Mutating a minibinder against a histidine phosphatase family protein

The target is a histidine phosphatase family protein from Polyangiaceae.

Target sequence: MRLYIMRHGHAADSSPTGRDRDRPLTDDGRRNIERVGALLRAHHGAQLPWILSSTYLRAAQTAEIMARFVADSAVQLDQHQELEADEPLPMSMLRGLAERDVDTLIVGHHPMVIAMLRILVRDSAKLPLGLQPGMLVGIERTKRDVPSSPVEGTFNVSTILKP

Starting binder: SEEEKQYKEAIKEFKKLLKRLKKLKKKMEKIVEKRRKEGKKPNQKQENMFTFLIVLVPSVEEALGTGPTLEDAKDYVKYAKVVIHHGEPLL

Predicted structure:
Amino acid sequence: MRLYIMRHGHAADSSPTGRDRDRPLTDDGRRNIERVGALLRAHHGAQLPWILSSTYLRAAQTAEIMARFVADSAVQLDQHQELEADEPLPMSMLRGLAERDVDTLIVGHHPMVIAMLRILVRDSAKLPLGLQPGMLVGIERTKRDVPSSPVEGTFNVSTILKP
Amino acid sequence: SEEEKQYKEAIKEFKKLLKRLKKLKKKMEKIVEKRRKEGKKPNQKQENMFTFLIVLVPSVEEALGTGPTLEDAKDYVKYAKVVIHHGEPLL
């Protein structure tokens, strides 16, 4: 299975509501996500079946842009509270994703996204120190037939995409 | 400058929270290992938090050592507080 773990694009410093969750992507942030979307399309193709994002506007906007590049057909776009900036690492969600064995893009926040990668990847020395806004790391592993198999340290880095 | 002052304050808070995360990791390790040794069913919240802290603490130390941006330092401070808030009640 292939997982793509992405930090949302660059966001405005404030929002019309004053709430952090409502801060939108900047215009430059959107353009950077479009560049990464094109790179992911070239790497993965146009049939990514599932995109999960934080409910925060900047993450949802990032996921919507990415969908236009990597999902020419039916894509499941879901928002998960467990990916929100004020939540701890979503271990149960990660284990569930590995069991379903479906190629997935995850759009989240710094530093949760680099923590996910460090848990999942066998050789963390191949990871960047952190993800800049709009940066994406692709990881992959061979399908496992045992539903309760560990998820930790079972992936290898396949690509690193920068805006 | 005001930006340099904000940065120094963020780094000071970051170091303080890192010490607290290290203490949480050590305490969680003892609880998880004691439960395993006693042959009890795992407490999944404790197991998840411990697995996460094993990865998070070195990541936070590495980020601090490389000189984060002000924005990244603020994000680490916020996230460390989230982790502590959820983790300490599990002790």

All structures and changes in binding described here are computed, and none has been checked by measurement.

Problem 1. The starting binder is the first working design. What do V82Y and H86V, both in helix 3, do to it?

Solution. The pair is predicted to be very harmful. Binder Val82 originally rests against the target loop from Asp86 to Pro88, and binder His86 against Pro88. The mutant cannot be placed reliably, which suggests a disturbed fit to this loop, though neither mutation can be blamed alone.

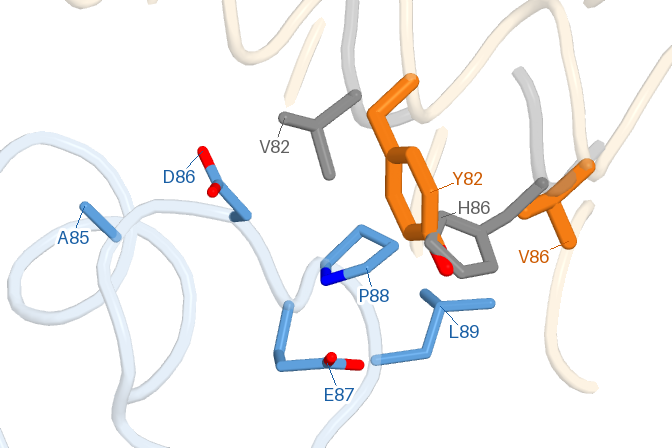
V82Y and H86V beside target Asp86, Glu87 and Pro88, with old side chains gray, new ones orange and target residues blue. Each close-up shows one of several predicted models, with close polar atoms joined by dashes; the text follows the consensus of the predictions, so the two can differ.

Problem 2. How does V82Y fare alongside V55G in helix 2?

Solution. This mutant underperforms in silico. Glycine gives up most of binder Val55's packing against target Arg118 and Ile119. Binder Tyr82 hydrogen-bonds to the backbone of target Glu87 and Leu89, but the binder shifts and loses polar links to target Arg95 and Arg118.

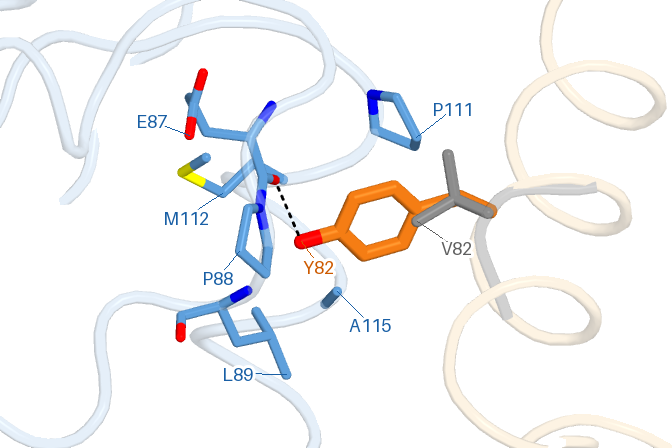
V82Y near target Glu87, Leu89 and Pro111, with the old binder laid onto the new pose.

Problem 3. What follows from E62K in helix 2 with Y76H in helix 3?

Solution. The predicted effect is negative. Binder His76 adds a hydrogen bond to target His110, while binder Glu62's salt bridge to target Arg118 disappears. Placing lysine near that arginine may cost more than the new bond returns.

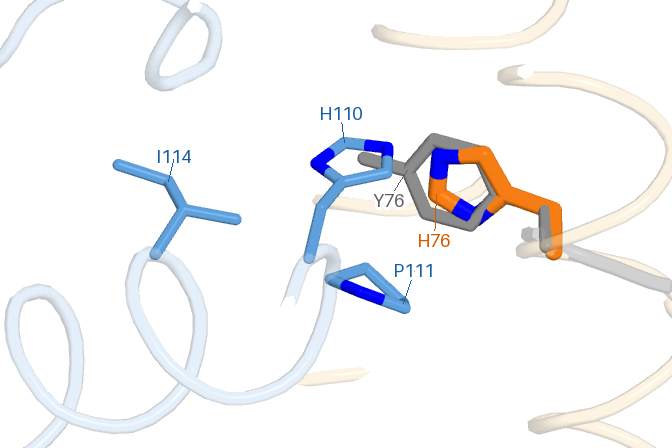
Y76H beside target His110 and Pro111.

Problem 4. What happens with T51Y in helix 2 and D72K in helix 3?

Solution. The calculation strongly disfavors them, finding no dependable binding arrangement. In the working design, binder Thr51 touches target Glu152 and binder Asp72 forms a salt bridge with target Arg7. Charge repulsion is a plausible cause, though tyrosine's bulk could contribute.

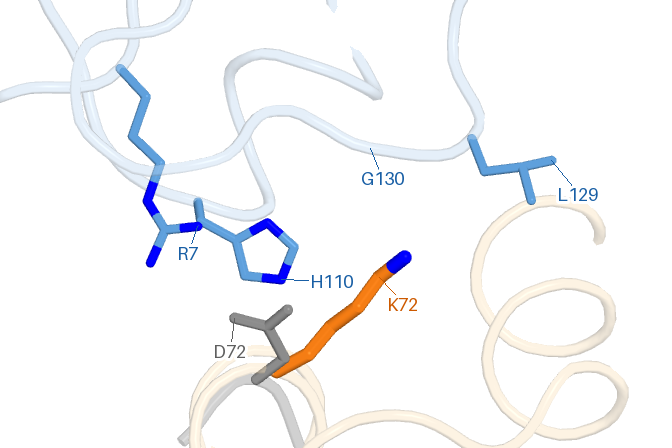
D72K near target Arg7 and His110, with the mutant laid onto the earlier design's pose.

Problem 5. How do N48R and F52Q, a turn apart in helix 2, perform?

Solution. They are computed to be highly unfavorable, leaving the binder's placement uncertain. Binder Asn48 normally hydrogen-bonds to target Arg95, and binder Phe52 lies against target Leu89. The mutant probably brings like charges together while weakening a hydrophobic contact.

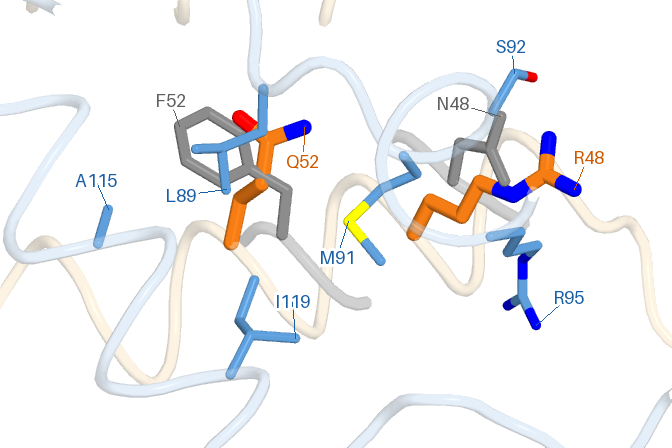
N48R and F52Q near target Leu89, Met91 and Arg95.

Problem 6. What does E71D, shortening an acid in helix 3, do?

Solution. It is predicted to be harmless but brings no gain, so it is not kept. Binder Glu71 only grazes target Arg7, and aspartate makes no lasting contact, so there seems little to lose.

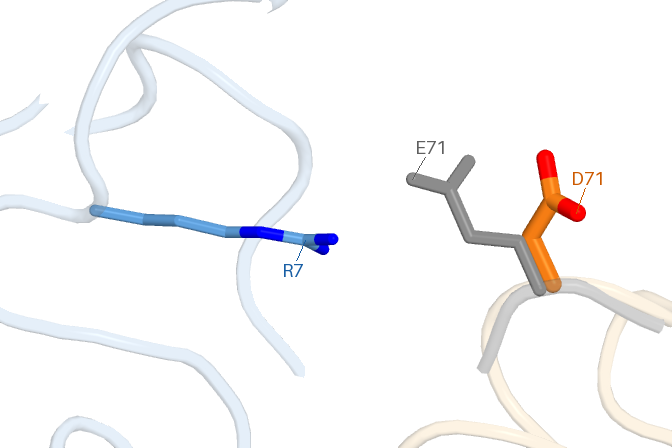
E71D beside target Arg7.

Problem 7. What is the effect of N48Q with F52Y in helix 2?

Solution. The calculation disfavors the pair. Binder Gln48 still touches target Met91 but lacks the hydrogen bond to target Arg95, and binder Thr51 leaves target Glu152. Binder Tyr52 reaches target Ala115 as well as Leu89, apparently without making up the difference.

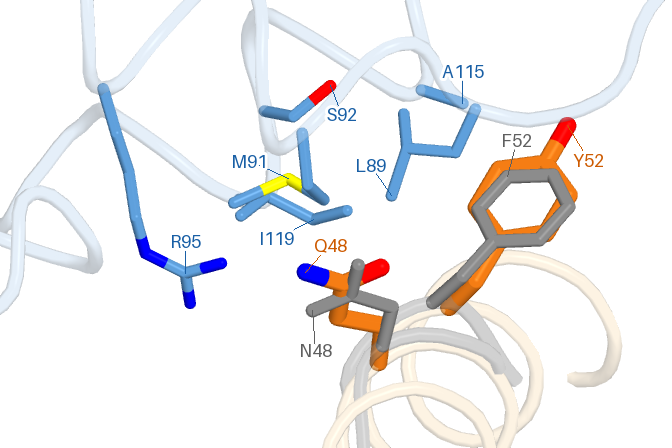
N48Q and F52Y near target Leu89, Arg95 and Ala115.

Problem 8. How does V82N alone, in helix 3, compare?

Solution. Its predicted effect is strongly negative, and no trustworthy complex emerges. Binder Val82 therefore appears important: its compact, nonpolar side chain probably fits the target loop at Asp86 to Pro88 better than an amide that needs hydrogen-bond partners.

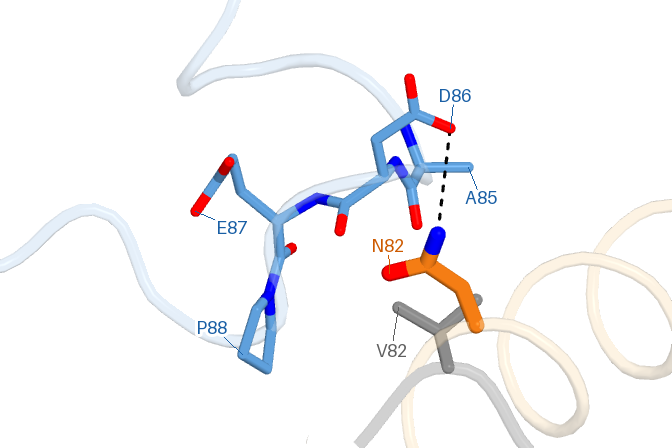
V82N beside target Asp86, Glu87 and Pro88.

Problem 9. How does N48D alone, in helix 2, compare?

Solution. It outperforms the working design by a wide margin in silico and replaces it. Binder Asp48 stays against target Met91 and turns the hydrogen bond with target Arg95 into a salt bridge, while binder Gln44 also meets that arginine. Aspartate adds negative charge at nearly the same size, which likely explains the gain and fits the poorer results of mutants with arginine or glutamine here.

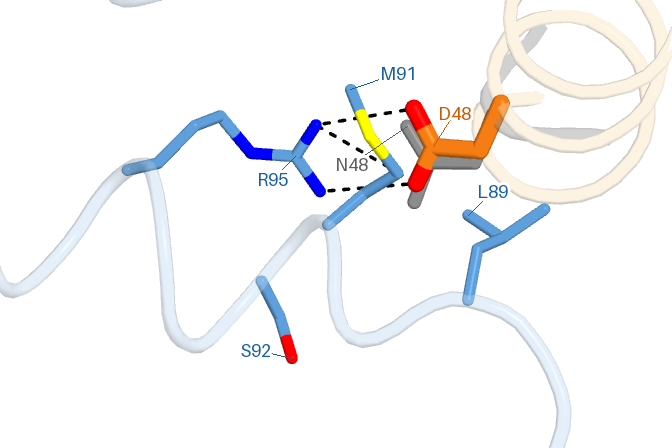
N48D beside target Met91 and Arg95.

Problem 10. With Asp48 in the binder, what do V55A in helix 2 and Y76F in helix 3 do?

Solution. Together they are predicted to be helpful, and both are kept. Binder Ala55 retains valine's contacts with target Ala115, Arg118 and Ile119. Binder Thr51 now reaches target Ile119, and binder Leu56 meets target Pro111 and Ala115. Binder Phe76 loses tyrosine's contact with target His110 and only brushes Pro111. Alanine may let helix 2 settle closer, but the credit belongs to the pair.

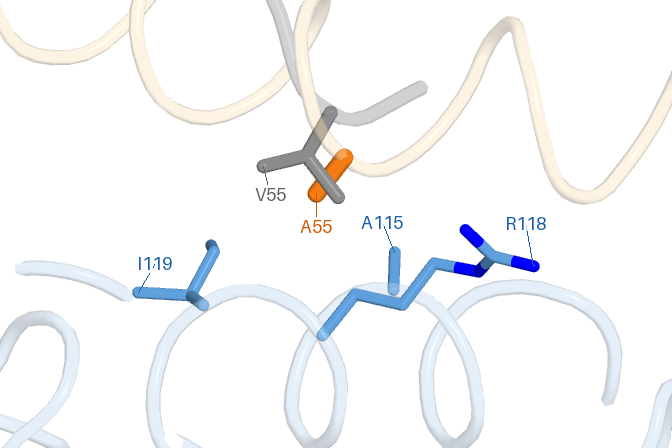
V55A beside target Ala115, Arg118 and Ile119.

Problem 11. What comes of S59Q in helix 2?

Solution. The predicted effect is neutral, and serine stays. Binder Gln59 hydrogen-bonds to the backbone of target Leu129 in place of serine's bond to target Arg118. That arginine loses its salt bridge with binder Glu62 but gains a bond to the backbone of binder Ala55, so the exchanges may cancel.

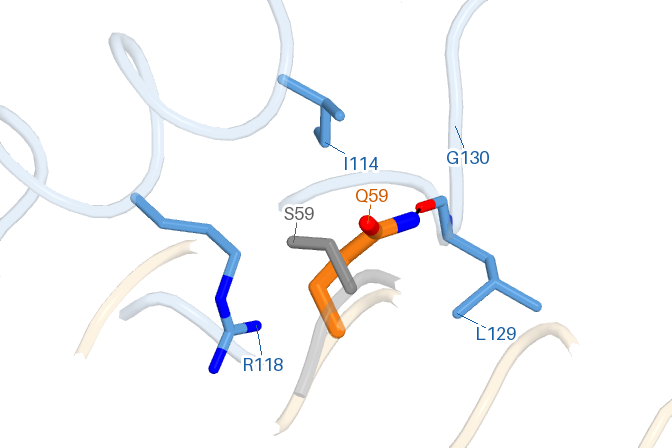
S59Q near target Ile114, Arg118 and Leu129.

Problem 12. How do F14L in helix 1 and P58A in helix 2 fare?

Solution. The calculation favors them, and both join the working design. Binder position 14 has no steady target contact either way, while binder Ala58 rests on target Arg118, which proline only skims. Binder Glu71 gains a salt bridge to target Arg7, and binder Asp75 and Phe76 gain contacts with target His110, although binder Met49 and Leu56 lose packing. Removing proline may regularize the helix, but an internal effect of F14L remains possible.

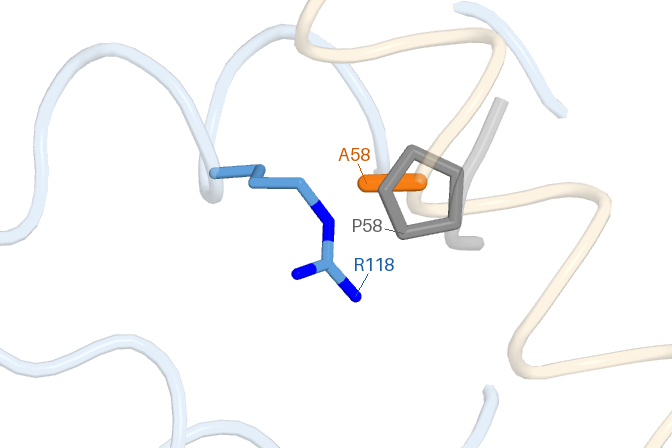
P58A beside target Arg118.

Problem 13. What does Y79W in helix 3 do?

Solution. It is computed to be very unfavorable. Binder Tyr79 hydrogen-bonds to the backbone of target Glu87 and Leu89 while lying against Pro111 and Met112. Tryptophan spreads across more of the target but drops the Leu89 bond, suggesting that tyrosine's shape and hydroxyl matter more than added surface.

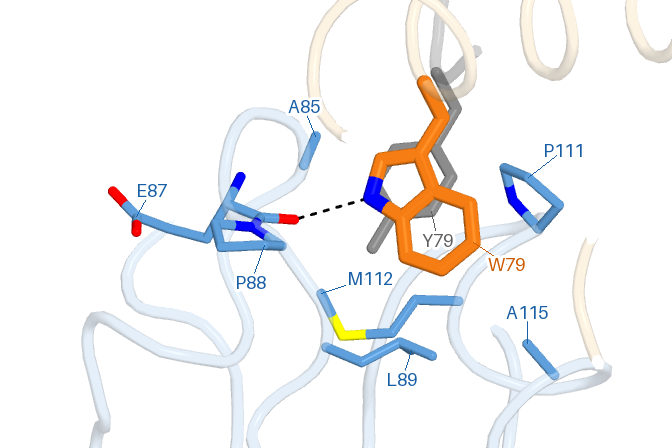
Y79W among target Glu87, Leu89, Pro111 and Met112.

Problem 14. What results from T51S with A58W in helix 2?

Solution. The mutant underperforms in silico. Lacking threonine's methyl group, binder Ser51 scarcely reaches target Ile119 and Glu152. Binder Trp58 lies against target Arg118 and Ser124, and binder Glu62 loses its salt bridge to that arginine. Either lost packing or added bulk could be responsible.

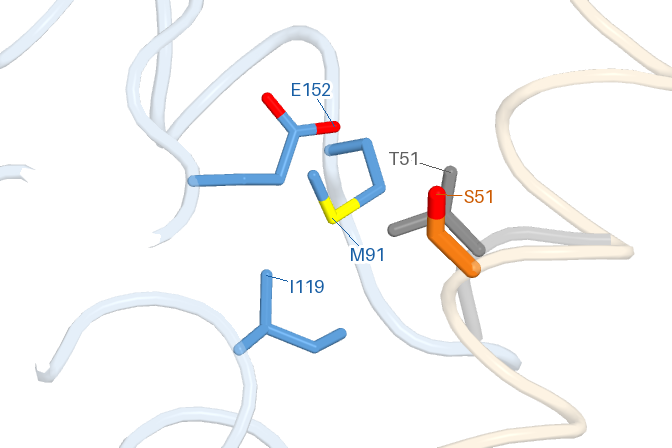
T51S near target Ile119 and Glu152.

Problem 15. What is the effect of F76S in helix 3?

Solution. It is predicted to be harmless, without a gain, and is not adopted. Binder Ser76 trades the ring's packing on target His110 and Pro111 for a hydrogen bond to His110, which binder Asp75 releases. Binder Leu56 regains target Pro111, perhaps helping to compensate.

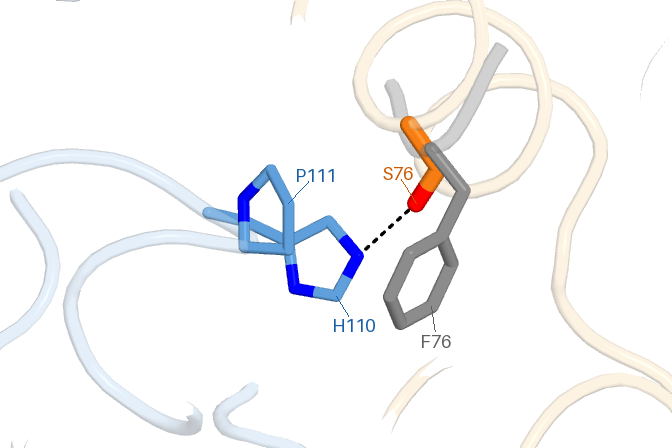
F76S beside target His110 and Pro111.

Problem 16. What if F76S comes with T66A in helix 2?

Solution. The calculation shows no clear preference, so the working design stands. Binder Ser76 again bonds to target His110, while alanine keeps little of binder Thr66's contact with target Leu129. That contact seems dispensable, as does the salt bridge from binder Glu71 to target Arg7, which also goes.

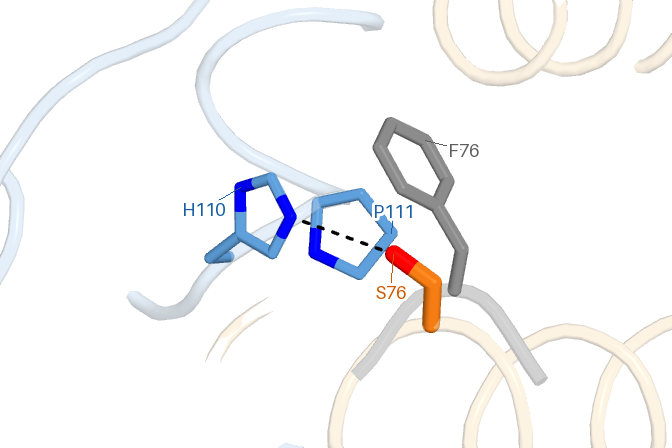
F76S in the double mutant, beside target His110 and Pro111.

Problem 17. How do F76R and Y79F, both in helix 3, perform?

Solution. They are predicted to be harmful. Binder Arg76 leaves target His110 and bonds to the backbone of target Leu129. Binder Phe79 still lies against target Pro111 and Met112 but loses tyrosine's backbone hydrogen bonds, and helix 2 loses contacts with target Ala115 and Arg118. The missing hydroxyl is a likely cause, though it is not tested alone.

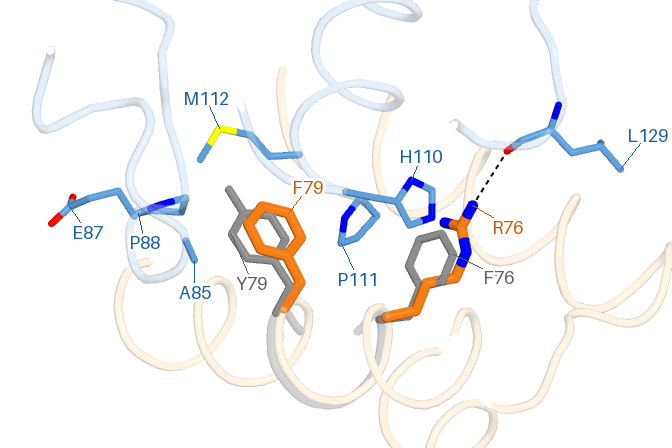
F76R and Y79F near target Glu87, Pro111, Met112 and Leu129.

The best design carries F14L, N48D, V55A, P58A and Y76F, and far outperforms the start in silico, with a confidently predicted interface.

Final binder: SEEEKQYKEAIKELKKLLKRLKKLKKKMEKIVEKRRKEGKKPNQKQEDMFTFLIALVASVEEALGTGPTLEDAKDFVKYAKVVIHHGEPLL

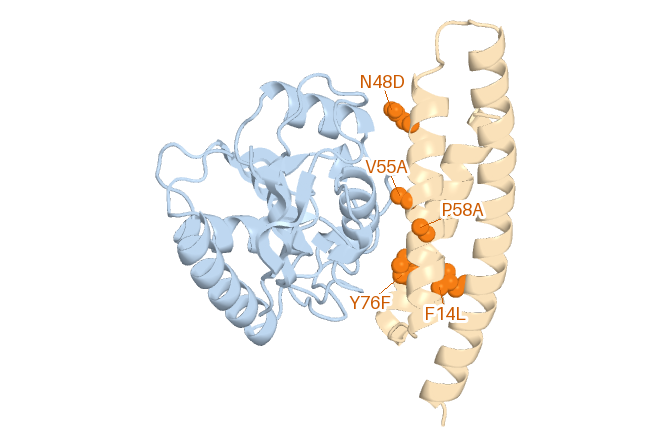
The final complex, with the target pale blue, the binder pale orange and side chains that differ from the start as orange spheres.

The predictions favor acids facing the target's arginines, most clearly binder Asp48 against target Arg95. Binder Glu62 pairs with target Arg118, and binder Asp72 and Asp75 with target Arg7. On binder helix 3, they favor Tyr79 for bonding to the backbone of target Glu87 and Leu89, and nonpolar Val82 against the same loop. On helix 2, the preferred design has alanines at 55 and 58, with Thr51 and Phe52 supplying packing. Binder positions 59, 66, 71 and 76 tolerate some variation.

The calculations argue against tryptophan at binder position 79 and asparagine at 82. On the weaker evidence of paired mutations, they also discourage positive charge at 48, 62 or 72, glycine at 55, proline or tryptophan at 58, and removing the hydroxyl at 79.